User: My target is an excisionase family DNA-binding protein from Nitrospirota, possibly just one domain: MNLRVKDVAGLLSISQKTIYRMIKNETIPCFRVGGQWRFDRGEIVSWIEDTRDIPFHASTRKSSFVDEESISVSEFLRRGGIYYNVAANTKEDAISFCLALIKEEVPQMDIRRLFSAIMEREKLCSTAVGHGTAFPHPMPFKEFASRFSSIALCYLDKPIPFGALDNEDVNTLFFIFPRNERRYLRILAKLSRLLKDEEVIAAVKNFSPADNLYEVFARRETEIFRVAEK

The starting binder is a nanobody: QVQLVESGGGLVQPGGSLRLSCAASGFTLSSSMNSWVRQAPGEGFEWVSSITKSGYIRDGDSAKGRFTTSRDDAKNTLYLQMSNLQPEDTGVYYCATPDDPVKPSGDWSWGQGTQVTVSS

This is the structural model for those sequences.
């Protein structure tokens, strides 16, 4: 699939200016069609999966990939929680009902403003990335940064239309509440890699009990990302 | 308060069939999702299938094509129809449901389990 700059900016929840900077710095896979920048969806997804492991080299600016809070998908998921039986018939209701449930269990946020920002972002392009899964998120993130990073997993009572490029209805929503935009990309990359793992996929697809999901995410995260930095 | 009781397990030859039942009391099964989970000796829990509040069914890879999950709301009972059983299907089969259908407390109610043994 050929994505435009605005589609990728929406997918990653960053500004188009940031995408153009990444293009200039040759840090994002891209190509030209008729003088326009285009992106292959599969390459962008693979690139997201690999961003954690790429050495961050010399800009004359200080690198800030050294972050005091470590990235742990399993820990963030335990913070945000897993929500079952969300009864919704539309994308709008699904997001609204999920945010209402999440508000009860995670740090206070302006749910009405957050919902509006997420819906504006969804108008640009669907966050349904395939396989019945979507990643609703606001743009820009700055106004909605969380004090503590967390992930909420919401299961819909039935699959619903979400505008996915693969035309697959969605029954699984991941909400990422990062401390900042940079952490969003890192969390999304780790989560996306875990969602390709056979054990993690099986647990998620089958609406497994929360303790089982936490255990599977924690164990597989350790195995997959513990590799070889020593 | 919530109680789930599995039944219908037993000894069966490879290729055989069994129908498991899970009778619920103290709550209405259709007010939440319900799941079948199994555990082979010395192994962790394997998710077999789930049925949602509205009746949407998700099957695990091991269940696809061989097992059929259903719920009878009038009897407040969850069923697992198993066919073409193989030795690797041997284990204790549990039904499970969230204690609070909309909260992430992590607490689930489980039945005591029913033994399924597939012996060649």

Which site are we considering?

Advisor: It includes the target's I82 to Y84 strand, neighbouring N85, and loops at D157 to P159 and F207 to P209. Helices contribute residues such as R78, R79, E105 and Y214. Numbering is sequential along each chain, with no antibody scheme. All structures and binding outcomes here are computed, and none has been measured.

User: If T52D and D59K go into the binder, is the complex more or less stable?

Advisor: Less stable, by prediction. These CDR2 substitutions add a negative charge at 52 and reverse one at 59. Neither this candidate nor the start has a reliable pose, so contacts cannot explain the result. The parent sequence, meaning the best design so far, remains the start.

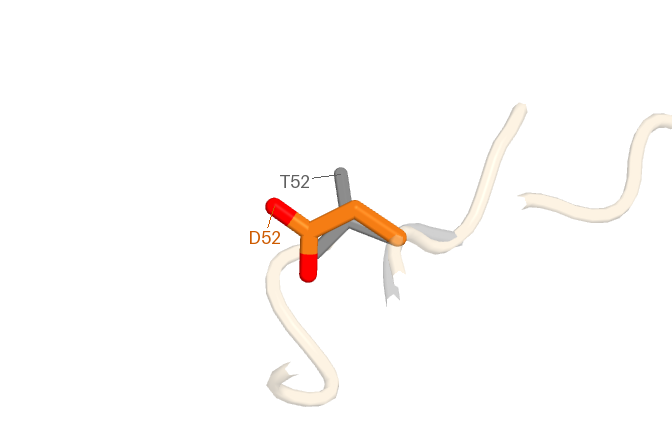
T52D is shown with the old binder laid onto the new pose, the old side chain gray and the new orange, while target residues, otherwise blue, are too distant to draw. Dashes in these pictures mark polar contacts in a single prediction; a bond that most other predictions lack is treated as absent in the text.

User: What does Y56V do to affinity?

Advisor: It reduces predicted affinity. A CDR2 aromatic ring gives way to a small branched side chain, but the binder's placement is too uncertain to say what is lost. Y56 stays.

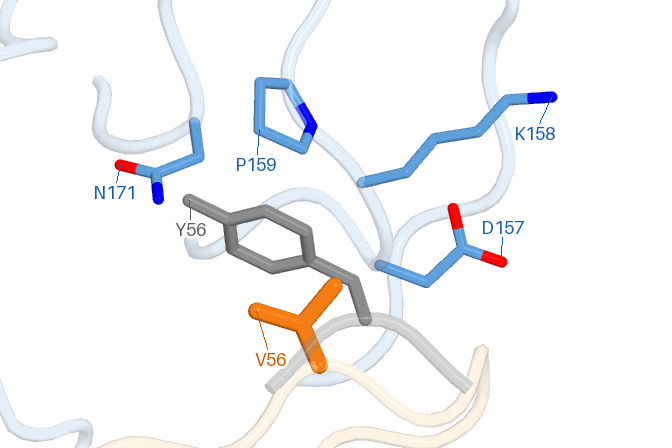
Y56V is shown with target D157, K158, P159 and N171.

User: In a word or two, what is the binding consequence of K53S with S54G?

Advisor: Predicted decline. CDR2 loses a positive charge and gains a flexible glycine. There is no dependable pose, and the two effects cannot be separated. The pair is dropped.

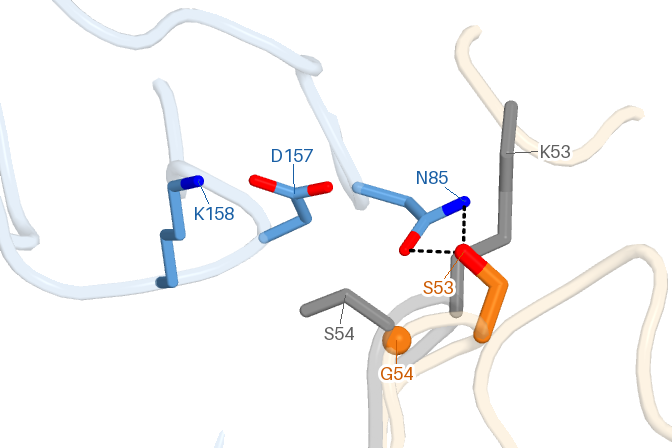
K53S and S54G appear with target N85, D157 and K158.

User: Would S50T with Y56M make the complex more or less stable?

Advisor: Less stable, as modelled. In CDR2, threonine adds a methyl group and flexible methionine replaces a flat ring. How the binder sits is unresolved, and the parent sequence stands.

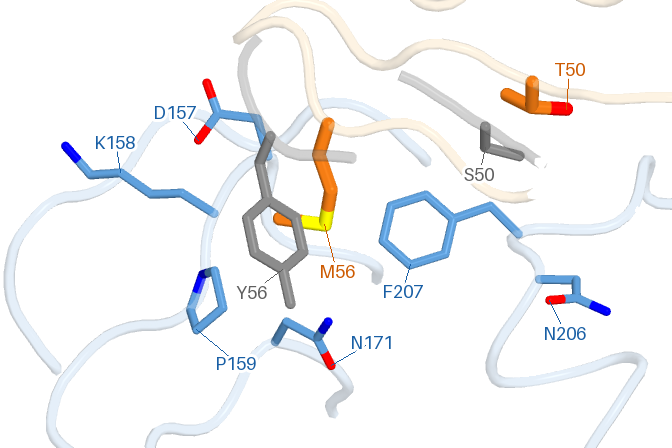
Y56M and S50T appear with target residues including D157, P159 and F207.

User: How do T52D and G106R affect affinity?

Advisor: They lower it in the prediction. The candidate puts an acid in CDR2 and a long basic side chain in CDR3, with no trustworthy contacts for either. Neither is kept.

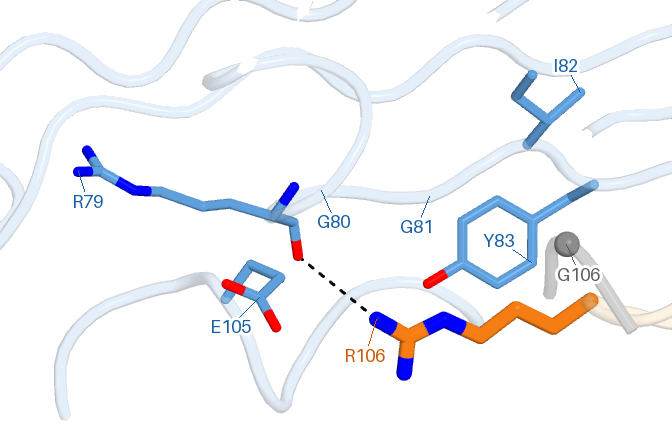
G106R is shown with target R79 to Y83 and E105, the old binder laid onto the new pose.

User: Briefly, what follows for binding from S32K with R58N?

Advisor: A computed decline. CDR1 gains a positive charge while CDR2 loses one. Without a settled pose the cause is unknown, and both are discarded.

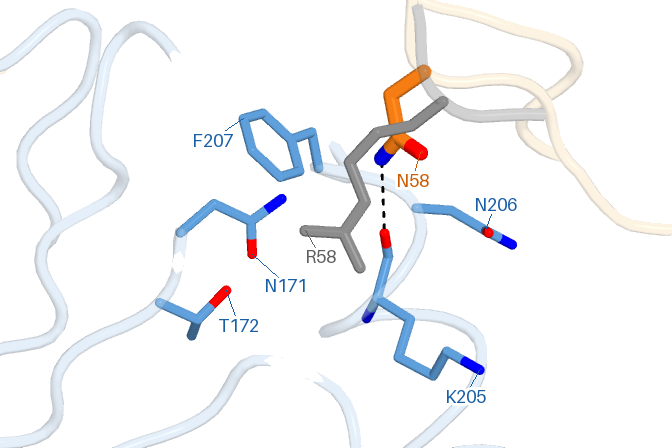
R58N appears with target N171, T172, K205, N206 and F207.

User: With D59L and P101N, is the complex more or less stable?

Advisor: It is expected to be less stable. A CDR2 acid becomes hydrophobic, and CDR3 loses a proline that restricts its backbone. The geometry stays uncertain, and the parent sequence is unchanged.

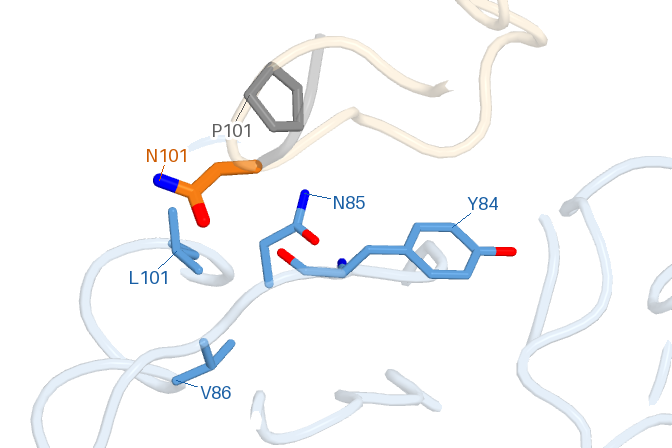
P101N appears with target Y84, N85, V86 and L101.

User: What happens to affinity with Y56G and G106I?

Advisor: Predicted affinity falls. Bulk leaves CDR2 and enters CDR3, but no credible interface shows why that fares worse. Neither carries forward.

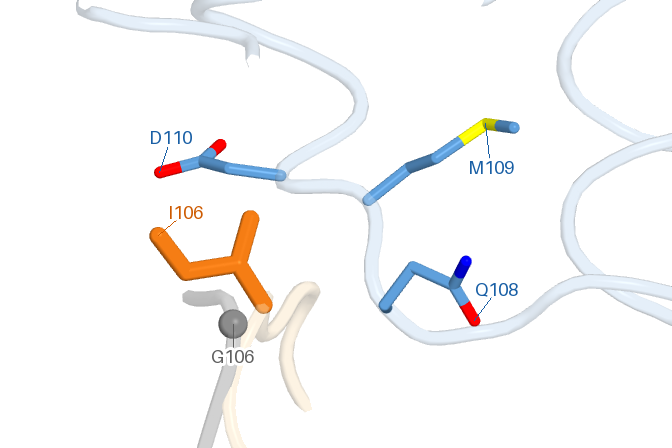
G106I is shown with target Q108, M109 and D110, the old binder overlaid on the new pose.

User: Sum up the binding effect of S32D with G106L.

Advisor: Modelled decline. CDR1 gains an acid, and leucine replaces the CDR3 glycine, again without a reliable pose. Both are dropped. Arginine, isoleucine and leucine at 106 each come with another substitution, so that position cannot be blamed alone.

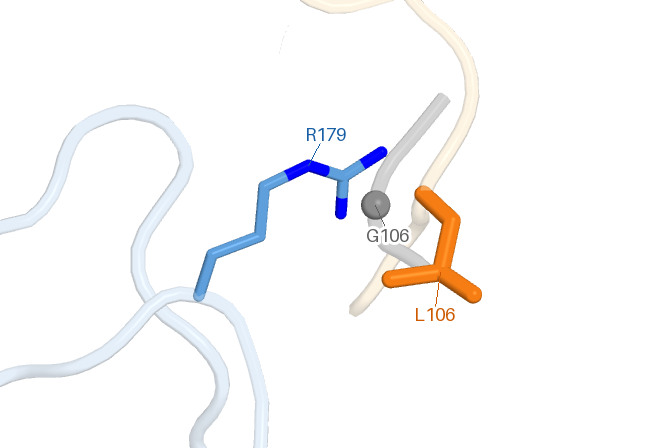
G106L is shown with target R179, the old binder overlaid on the new pose.

User: Do K53V and P98E make the complex more or less stable?

Advisor: Less stable, by computation. Removing a CDR2 lysine and replacing a CDR3 proline with glutamate makes the binder more negative. No firm contacts explain the outcome, and the start remains the parent sequence.

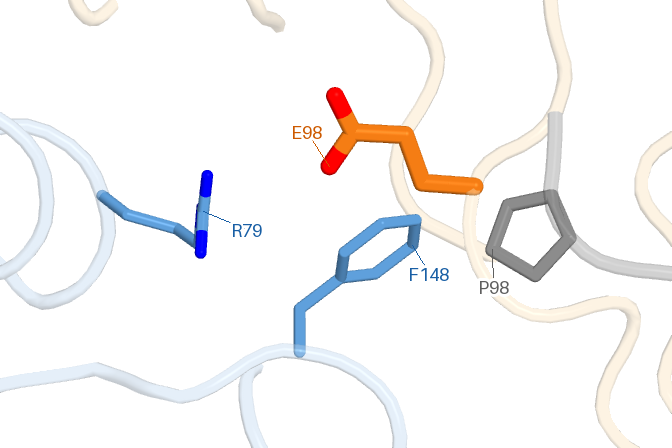
P98E is shown with target R79 and F148, the old binder laid onto the new pose.

User: What does M33L do to affinity?

Advisor: It raises predicted affinity. The binder now takes a defined pose, with L33 in CDR1 resting against target Y84 and F207 and its backbone hydrogen bonding to target N85. Leucine is branched and less flexible than methionine, which may suit this aromatic patch, though M33 has no dependable contacts to compare. This candidate becomes the parent sequence.

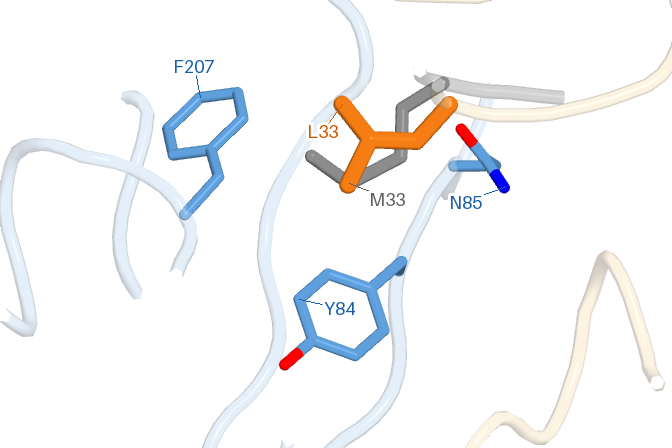
M33L appears with target Y84, N85 and F207.

User: In a word or two, what is the binding consequence of P104R with S105N?

Advisor: Large predicted improvement. In the parent sequence's CDR3, P104 lies against target I82 and Y83, while S105 only grazes target G81, I82 and Y214. Now R104 hydrogen bonds to the backbone of target R78 and R79 and lies along G81, Y83 and E105. N105 bonds to the backbone of target I82 through both its own backbone and its side chain. It also nestles against target A210 and Y214, hydrogen bonding to the latter.

Arginine's reach and asparagine's amide probably satisfy polar groups that the shorter residues cannot, although neither substitution is isolated. Binder P101 loses a backbone hydrogen bond to target N85. Both substitutions join M33L.

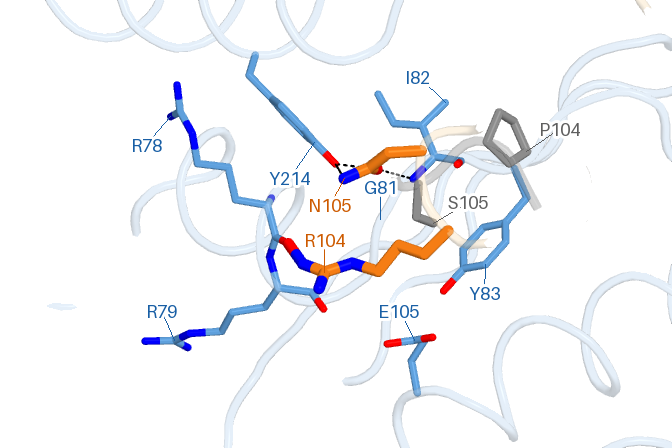
P104R and S105N are shown with target residues including R78, R79, I82, E105 and Y214, the old binder laid onto the new pose.

User: If Y56S goes in, is the complex more or less stable?

Advisor: Less stable, as predicted. Y56 in CDR2 leans on target P159, whereas serine makes no lasting contact. Binder T52 also loses its packing and hydrogen bond with target D157, and framework W47 parts from target P209. Aromatic rings pair well with proline, and this one may steady the surrounding interface. That fits the declines with valine, methionine and glycine here, although those lack reliable poses and the last two include other substitutions. Y56 stays.

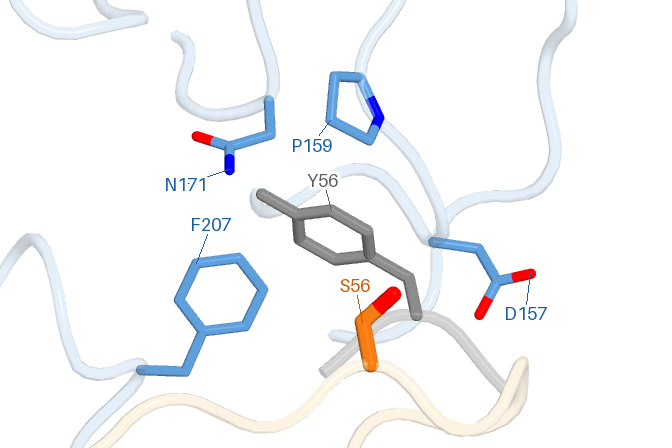
Y56S appears with target D157, P159, N171 and F207.

User: What does K53S alone do to affinity?

Advisor: It increases modelled affinity. In CDR2, the K53 backbone hydrogen bonds to target D157, whereas S53 bonds to target N85 through both backbone and hydroxyl. Binder S54 gains packing with target D157 and K158, and binder Y56 with K158. In exchange, binder S32 and L33 lose hydrogen bonds to N85, and the S54 backbone loses one to D157.

A small polar residue may let the loop settle more snugly. The earlier decline with K53S involves S54G and a different parent sequence, and either could account for the difference. K53S is kept.

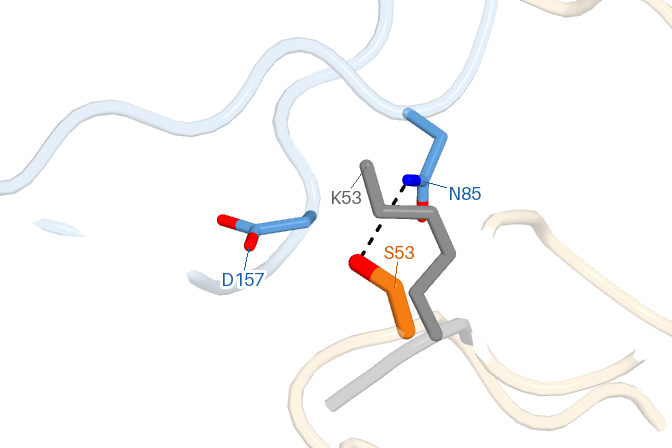
K53S appears with target N85 and D157.

User: Sum up the binding effect of S32P with P101L.

Advisor: Steep predicted decline. Position 32 in CDR1 only brushes target N85, as serine or proline. In CDR3, P101 sits against target Y84 and N85 and forms a backbone-to-backbone hydrogen bond with Y84, while L101 scarcely meets either. Binder N105 loses its hydrogen bonds to target I82, and binder W47 leaves target S208, though the binder's S31 backbone gains a bond to N85.

Proline may hold CDR3 in shape along the target strand, consistent with the earlier P101N candidate, but S32P could share the blame. Both are dropped.

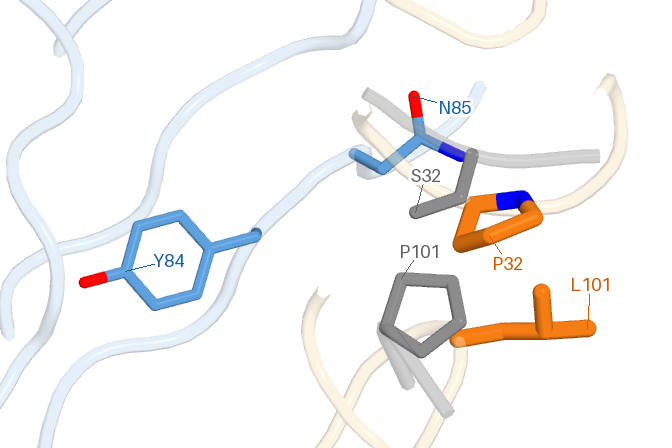
P101L and S32P appear with target Y84 and N85.

User: Which design comes out best?

Advisor: The one carrying M33L, K53S, P104R and S105N. It is predicted to bind far better than the start, with a confidently modelled interface.

Its sequence is: QVQLVESGGGLVQPGGSLRLSCAASGFTLSSSLNSWVRQAPGEGFEWVSSITSSGYIRDGDSAKGRFTTSRDDAKNTLYLQMSNLQPEDTGVYYCATPDDPVKRNGDWSWGQGTQVTVSS

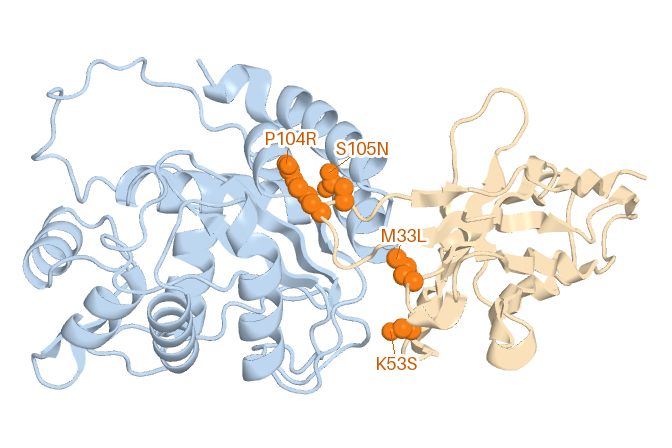
The whole final complex shows the target in pale blue and the binder in pale orange, with side chains that differ from the start as orange spheres.

User: What does this target want from a binder?

Advisor: The predictions favor hydrophobic cover for target Y84 and F207. Binder L33 touches both, with P98 and W108 also against Y84 and framework W47 against target P209. They favor a CDR3 that hydrogen bonds along the target backbone, with rigid proline at 101, an amide at 105 and a long cation at 104, where arginine forms a salt bridge with target E105 in the final model.

In CDR2, they favor small hydroxyl side chains at 52 to 54 facing target N85 and D157, an aromatic ring at 56 against target P159, and R58 reaching the backbone of target K205. They argue against replacing Y56. Less certainly, since the evidence comes from paired substitutions, they also discourage replacing P101 or S32, putting an acid at 52, or adding bulk at 106.